# Fitting a Minibinder to a Hydrophobic Helix on a Methyltransferase Domain

An exposed hydrophobic helix poses a double problem for a binder, which must cover its nonpolar side chains while finding partners for the charges and backbone groups nearby. The site considered here is such a helix, with an adjoining loop and aromatic strand, on a methyltransferase type 11 domain-containing protein from a Chloroflexota bacterium.

Target sequence: MPTREEIIVKHVAPFIPAQKNILEIGAGNGLVAESLQRQSGASFTLLDVVDYNRTALKLHVFDGRTLPFDDNAFDLTLLIFVLHHNPDPRPVLREAMRVARHGILLVENDVQGAVRKPLTQMVDSTEFIHRGVPRCYFTKSTAEWLTLLREFSPQTKVLARFKIGWFWNNIVLQVAK

Starting minibinder: MTKKEKQELLEAIRQATIRIGFGLADEADDTGDKELSRFTIKNFHIAMFTIADLRLEIDALPN

Co-folded model of the target and the binder:
């Protein structure tokens, strides 16, 4: 059975341009970026608020607000399951656009339906209750994601849809500069 | 049953509960049935938090 990381890599890799510089924002342990780099030939730089990096890739730690890079320092920024942790994702999106020459590639949950939304939050809450870590999830449907992202690029489009397990619907989105 | 076997069984029950809950949620959302919506939300909450409490109890058992 494929791991969560393997599923993400499978569905993102087709959209990673070869021989380009990519910044992954919210990179976690770096394993997805490492695999994407191996498969694509792109160069990955990692960024997170905490250093959980388990790879040889370069990771920068930042304050969660201003990215420590110049305008257009990267060809593309990649955000994988990052935006839904923000009550207002616009500041992160502005910085991600600022540092990328060609825009943003992102992966997010697609959470539709008035009943499915609270059930999703109950699953998340009960998964981590015994770990003592509060979680804040600001979930959106595809339509809600597109409404938000088209403020930054009217040409924003869904590149792919995929599942993790039986229940988790996900989308790959392009926010072209 | 061993502690590990209890943990595995509870996880299977948790997964089945999630599958049923999301099926009911989709039916409620598709039909606009407000009684089904309330029923689904209420009972999913009860089931999921009962499972979480049981997980804590099982995790506390000696190996």
């Amino acid at each position: 059975m494929p791991t969560r990381e393997e599923i993400i890599v499978k569905h993102v890799a087709p959209f990673i341009p070869a021989q380009k510089n990519i910044l992954e924002i919210g990179a976690g342990n770096g394993l997805v970026a490492e695999s994407l780099q191996r498969q694509s030939g792109a160069s990955f730089t990692l960024l997170d608020v905490v250093d959980y990096n388990r790879t040889a890739l370069k990771l920068h730690v930042f304050d969660g607000r201003t990215l420590p890079f110049d305008d257009n320092a990267f060809d593309l920024t990649l955000l994988i399951f990052v935006l839904h942790h923000n009550p207002d994702p616009r500041p992160v999106l502005r910085e991600a656009m600022r540092v990328a020459r060609h825009g943003i590639l992102l992966v997010e949950n697609d959470v539709q339906g008035a009943v499915r939304k609270p059930l999703t939050q109950m699953v998340d809450s009960t998964e981590f209750i015994h770990r003592g870590v509060p979680r804040c999830y600001f979930t959106k449907s595809t339509a809600e994601w597109l409404t938000l992202l088209r403020e930054f690029s009217p040409q924003t489009k869904v590149l792919a849809r995929f599942k993790i397990g039986w229940f988790w619907n996900n989308i790959v989105l392009q926010v072209a500069k | 049953m061993t502690k590990k076997e209890k943990q595995e069984l509870l996880e299977a029950i948790r997964q089945a509960t999630i599958r049923i809950g999301f099926g009911l949620a989709d039916e409620a959302d598709d039909t606009g049935d407000k009684e089904l919506s309330r029923f689904t939300i209420k009972n999913f909450h009860i089931a999921m938090f009962t499972i979480a409490d049981l997980r804590l109890e099982i995790d506390a058992l000696p190996n």

Every structure and binding outcome below comes from computation rather than experiment. Each step mutates the working design, the best binder up to that point. Residues numbered up to 63 are the binder's, and those above 100 are the target's.

## 1. Position 45

If histidine 45 is mutated to phenylalanine, the binder is predicted to bind about equally well. Either ring, projecting from the binder's second helix, rests against target Met122, so the more hydrophobic one finds no new partner. Histidine stays.

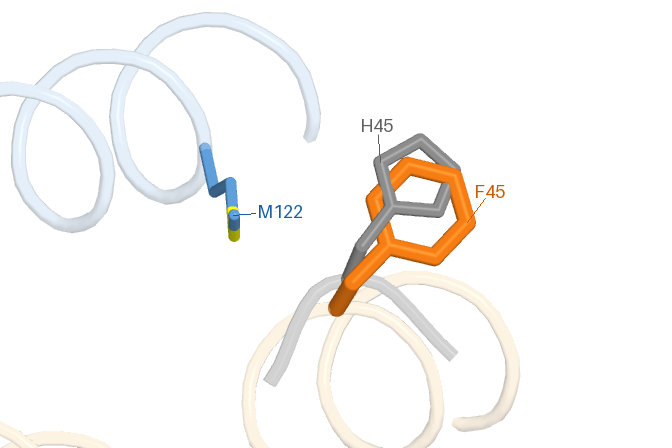
Histidine 45 to phenylalanine beside Met122, with the old side chain gray, the new one orange and the target blue. In every panel, a dashed line is a polar contact in that particular model; the text goes by what most predictions agree on, which may be fewer bonds.

## 2. Position 22

For phenylalanine 22 to methionine, predicted binding goes up. This first-helix position keeps target Arg116, Leu119 and Phe167 and exchanges Val123 for Trp166, which binder Ile18 now also reaches. A flexible thioether may fit between the target's helix and strand more easily than a rigid ring. Met22 enters the working design.

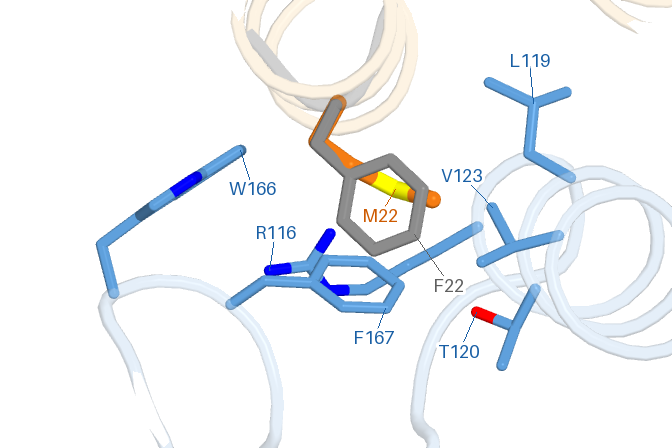
Phenylalanine 22 to methionine among target Arg116, Leu119, Val123, Trp166 and Phe167.

## 3. Positions 15 and 19

Mutating glutamine 15 to methionine and arginine 19 to alanine has a favorable predicted effect on binding. Gln15 hydrogen-bonds to target Trp166 and Arg19 lies against it, whereas both replacements contact Phe167. Binder Ile18 and Met22 shift from Trp166 to Trp168, and Phe49 gains Met122. A less polar first helix seems to suit the aromatic strand, although neither mutation can be credited alone. Both are kept.

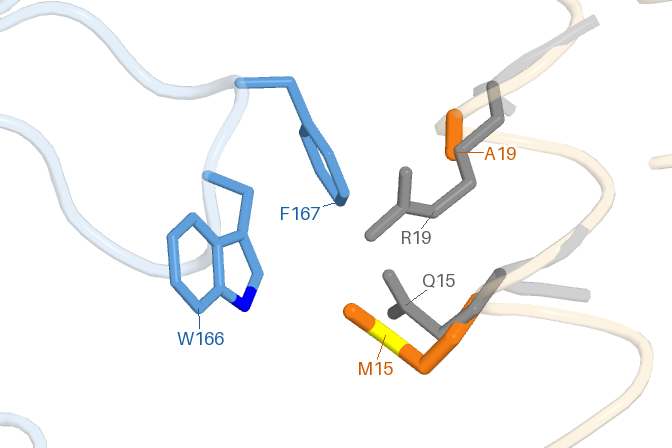
Glutamine 15 to methionine and arginine 19 to alanine beside target Trp166 and Phe167.

## 4. Positions 18, 40 and 44

After isoleucine 18 to leucine, threonine 40 to tyrosine and phenylalanine 44 to isoleucine, the modelled interface is far less stable. The original residues cover target Val115, Leu119, Met122, Val123, Phe167 and Trp168. The mutant cannot be placed reliably, perhaps because so much central packing is reshaped at once, and it is set aside.

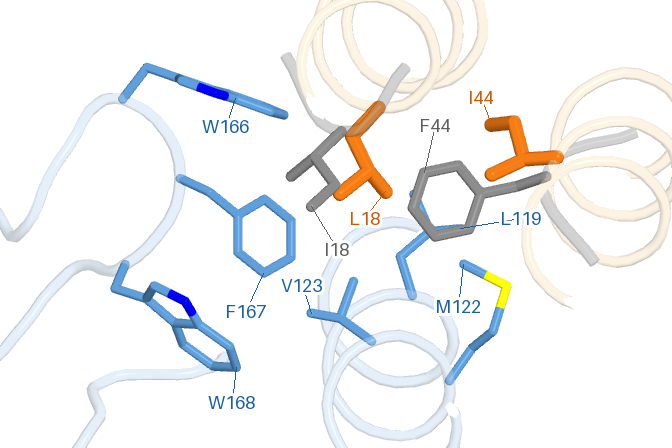
Isoleucine 18 to leucine and phenylalanine 44 to isoleucine near target Leu119, Met122, Val123 and Phe167.

## 5. Positions 21 and 44

If glycine 21 is mutated to serine and phenylalanine 44 to leucine, the binder is expected to bind far worse. Gly21 only grazes target Leu119, while Phe44 spans Leu119, Met122 and Val123. Serine may crowd a close approach and leucine may underfill the ring's space, but no dependable complex emerges to show either. Neither is kept.

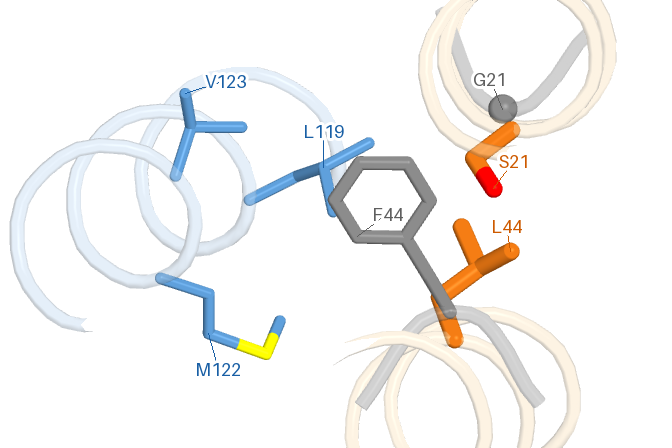
Glycine 21 to serine and phenylalanine 44 to leucine near target Leu119, Met122 and Val123.

## 6. Positions 19 and 41

For alanine 19 to glutamate with isoleucine 41 to valine, predicted binding falls sharply. Glu19 retains target Phe167 and adds Trp166, including a backbone hydrogen bond. However, Ile41 sits against Val115 and Pro118, whereas the shorter valine merely brushes the target. Binder Ile18 also loses Phe167, and Phe49 loses Met122. Looser packing, a charge beside aromatic rings, or both may be responsible. The pair is discarded.

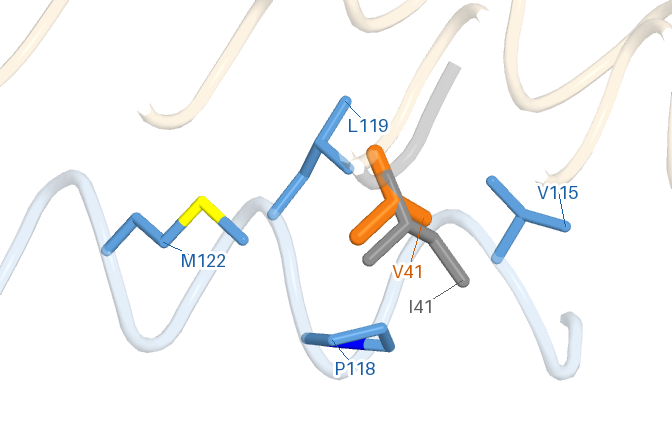
Isoleucine 41 to valine near target Val115, Pro118, Leu119 and Met122.

## 7. Position 52

Alanine 52 to leucine has a favorable computed effect on binding. Alanine reaches only target Thr126, while leucine extends to Ile129 and His130, probably filling spare room at this end of the target helix. Binder Arg55 gains a hydrogen bond to His130, although it also nears the like-charged Arg131, and Phe49 loses Met122 and Ile129. Leu52 is carried forward.

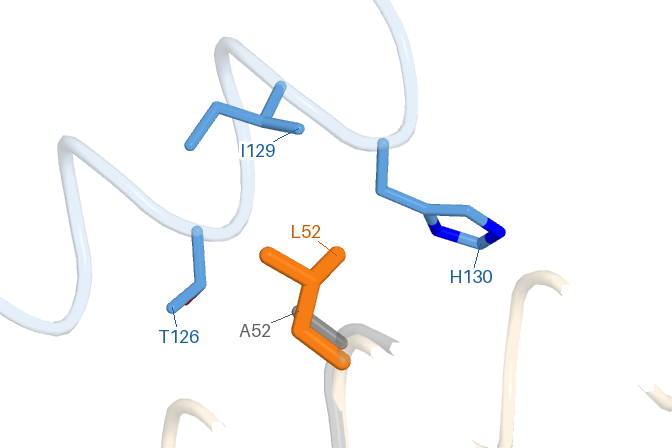
Alanine 52 to leucine beside target Thr126, Ile129 and His130.

## 8. Positions 19, 22 and 52

After alanine 19 to glutamate, methionine 22 to phenylalanine and leucine 52 to alanine, the interface is predicted to be much less stable. Glu19 adds target Trp166 and Phe22 adds Thr120 and Val123, but Ala52 retreats to Thr126 alone, and binder Arg55 and Asp59 lose their hydrogen bonds to His130. Undoing two earlier gains plausibly contributes, with glutamate's share unresolved. The working design stands.

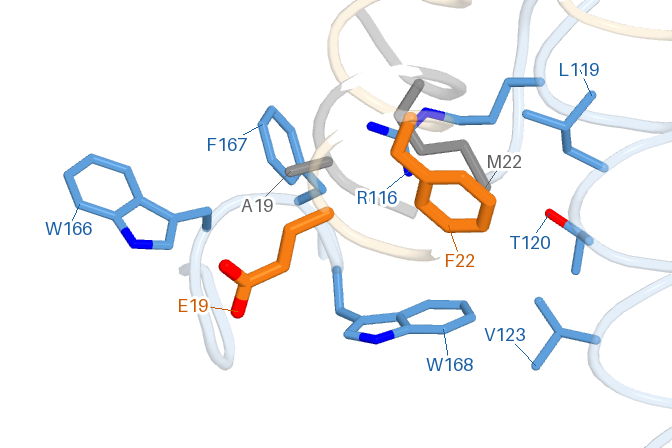
Methionine 22 to phenylalanine and alanine 19 to glutamate near target Leu119, Val123, Trp166 and Phe167.

## 9. Positions 14 and 59

If arginine 14 is mutated to lysine and aspartate 59 to histidine, the binder is predicted to bind worse. Lysine preserves the salt bridge to target Glu127, but His59 lacks aspartate's hydrogen bond to His130. Binder Leu52 loses Ile129 and His130, and Arg55 moves its hydrogen bond from His130 to the Thr126 backbone. This suggests a loosened hold around His130, and both mutations are dropped.

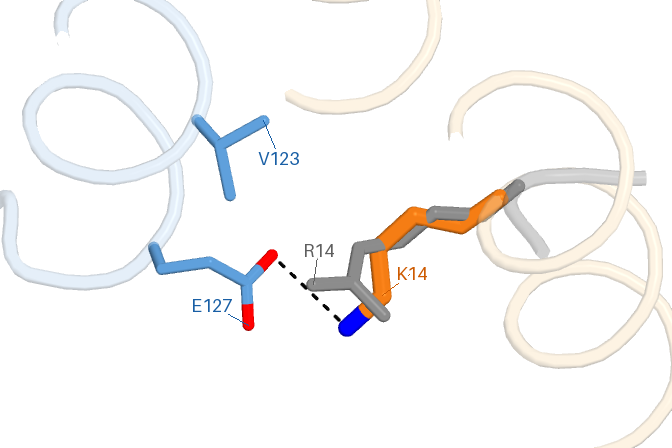
Arginine 14 to lysine beside target Val123 and Glu127.

## 10. Positions 41 and 45

For isoleucine 41 to leucine with histidine 45 to arginine, predicted binding is essentially flat. Leucine extends the contact from target Val115 to Pro118 and Leu119, and arginine lies against Met122 as histidine does. The wider coverage brings no clear net benefit, so the pair is not adopted.

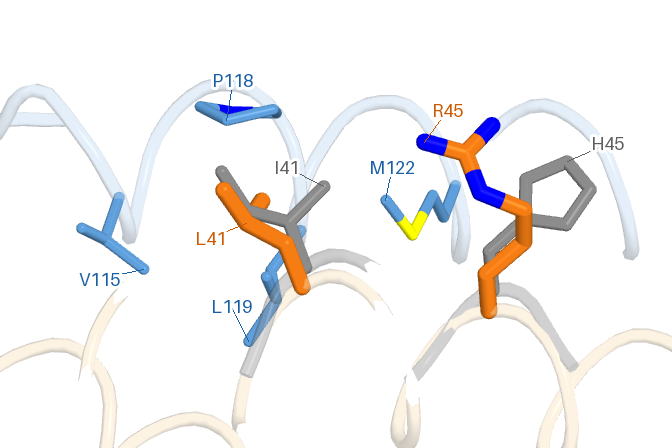
Isoleucine 41 to leucine and histidine 45 to arginine along target Val115, Pro118, Leu119 and Met122.

## 11. Position 9

Leucine 9 to alanine has an unfavorable predicted effect on binding. Neither residue touches the target consistently, so the contacts do not explain the result. Leucine may support the binder's own fold, and it is retained.

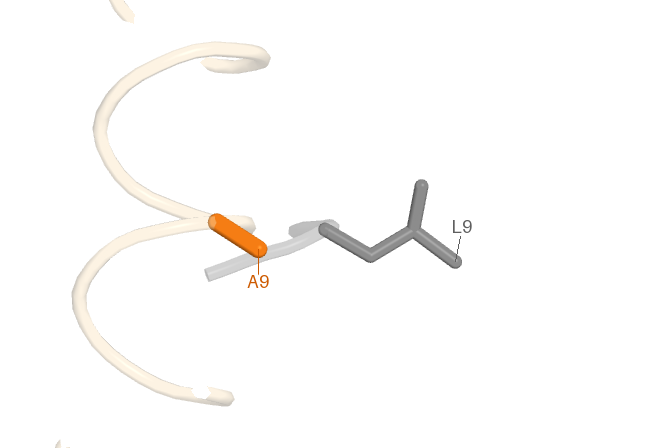
Leucine 9 to alanine, with no target residue near enough to draw.

## 12. Positions 36, 40 and 45

After leucine 36 to phenylalanine, threonine 40 to valine and histidine 45 to arginine, the modelled interface is more stable. Position 36 has no lasting target contact in either form, position 40 keeps Val115 and Leu119, and position 45 keeps Met122. Binder Ala28 gains Val115, and Ile41 gains Leu119. Exchanging threonine's hydroxyl for a methyl may suit this nonpolar patch, but its contribution is not isolated. All three join the working design.

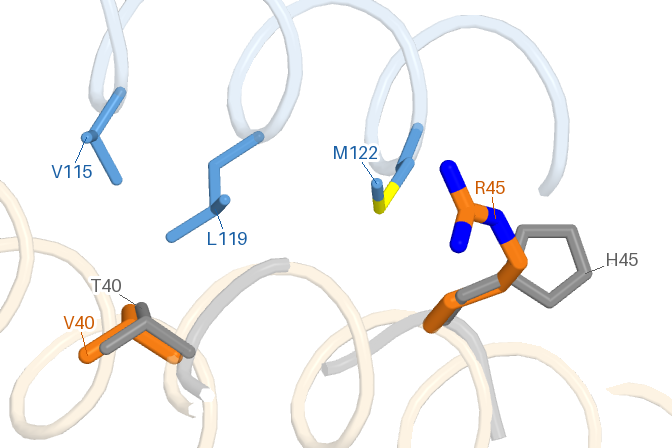
Threonine 40 to valine and histidine 45 to arginine beside target Val115, Leu119 and Met122.

## 13. Position 44

If phenylalanine 44 alone is mutated to leucine, the binder is expected to bind far worse. Leucine holds target Leu119 and Met122 but misses Val123. Binder Met48 and Phe49 gain Met122, while Arg45 loses it and Ile41 loses Pro118. The ring's breadth appears important, which may also bear on steps 4 and 5. Phe44 stays.

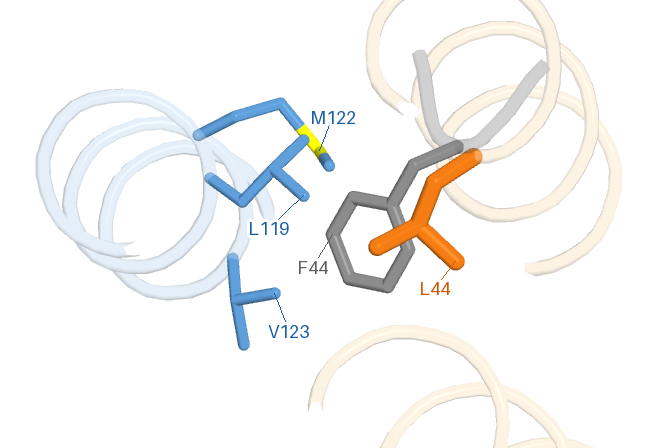
Phenylalanine 44 to leucine against target Leu119, Met122 and Val123.

## 14. Positions 18, 44 and 59

For isoleucine 18 to valine, phenylalanine 44 to glutamate and aspartate 59 to threonine, computed binding drops steeply. The binder sits differently: Glu44 leaves the target helix, lying against Phe167 and hydrogen-bonding to Trp168 and the Trp166 backbone. Val18 keeps Trp168 but trades Val123 and Phe167 for Val111, and Thr59 loses His130. A carboxylate is probably ill suited to the ring's hydrophobic seat. None is kept.

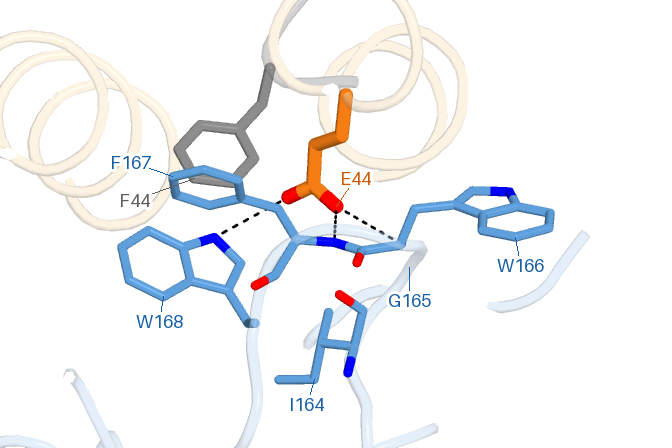
Phenylalanine 44 to glutamate near target Trp166, Phe167 and Trp168, with the old binder laid onto the new pose.

## 15. Position 59

Aspartate 59 to serine has a strongly unfavorable predicted effect on binding. The hydrogen bond to target His130 disappears, and binder Leu52 loses His130 too, while Arg55 gains a bond to the Thr126 backbone. Serine, histidine and threonine all miss this contact, suggesting that the carboxylate secures the end of the second helix. Asp59 remains.

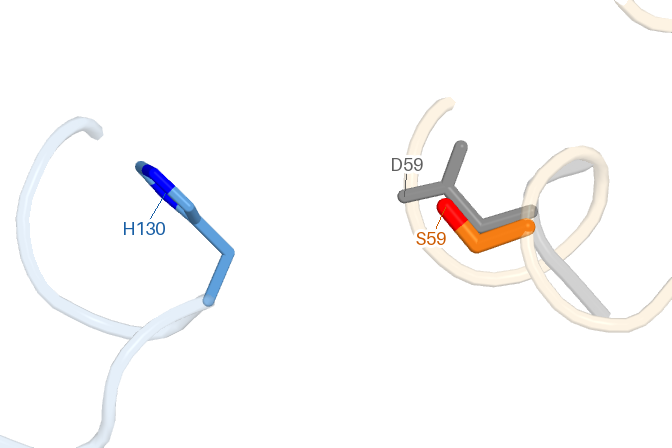
Aspartate 59 to serine beside target His130.

## 16. Position 19

After alanine 19 to valine, the interface is predicted to be less stable. Both touch target Phe167, but with valine, binder Ile18 loses Trp168 and Ile41 loses Leu119. The branched side chain may nudge its neighbors out of place, and it is generally less suited to a helix. Alanine is retained.

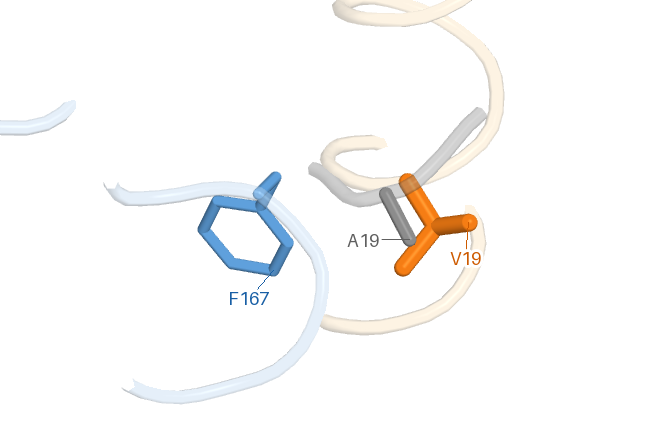
Alanine 19 to valine beside target Phe167.

## 17. Position 49

If phenylalanine 49 is mutated to tryptophan, the binder is predicted to bind about as well as before. The larger ring keeps target Thr126 and adds Ile129, perhaps too peripheral a contact to matter. The mutation is not adopted.

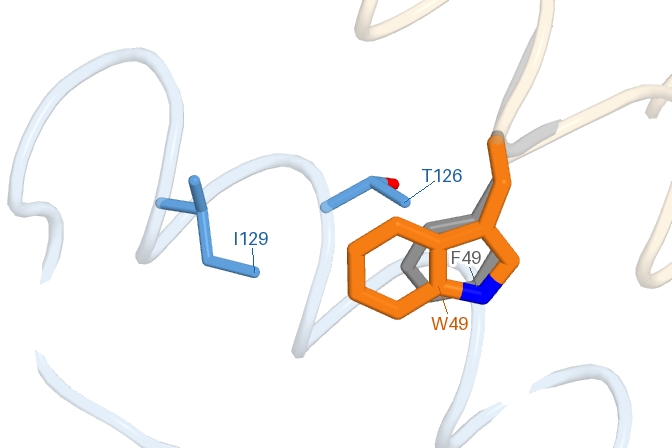
Phenylalanine 49 to tryptophan beside target Thr126 and Ile129.

## What the target asks of a binder

The best design overall is that of step 12, which is confidently modelled and predicted to bind far better than the start. Its new residues are Met15, Ala19, Met22, Phe36, Val40, Arg45 and Leu52.

Final sequence: MTKKEKQELLEAIRMATIAIGMGLADEADDTGDKEFSRFVIKNFRIAMFTILDLRLEIDALPN

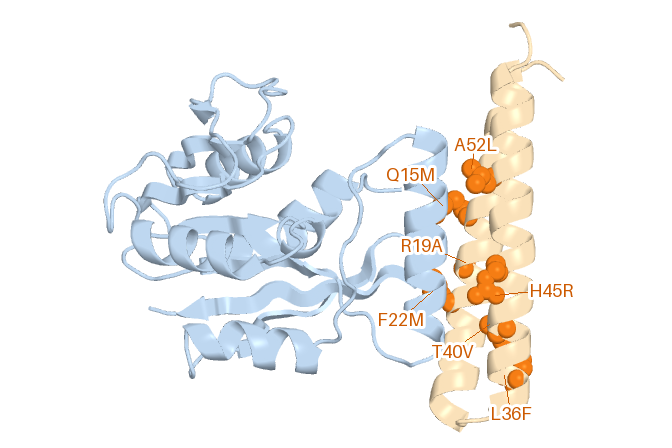
The final complex, with the target pale blue, the binder pale orange and side chains that differ from the start as orange spheres.

The predictions favor a hydrophobic center built on binder Phe44, spanning target Leu119, Met122 and Val123. Toward Phe167 and Trp168, they favor flexible Met22 and the pairing of Met15 with small Ala19, alongside Ile18. Aliphatic residues at 40 and 41 cover Val115 and Leu119, and leucine at 52 reaches Ile129 and His130. Positions 45 and 49 appear more tolerant.

Polar contacts close both ends. Binder Asp59 hydrogen-bonds to target His130, and Arg14 and Arg55 pair with Glu127. At the other end, Asp26 pairs with Arg116 and Asp29 bonds to the backbone of Ala114 through Arg116. Among these, only Asp59 is tested alone.

The predictions argue against a smaller or charged residue at 44, loss of the carboxylate at 59, valine and possibly glutamate at 19, and trimming Leu9 merely because it lies outside the interface.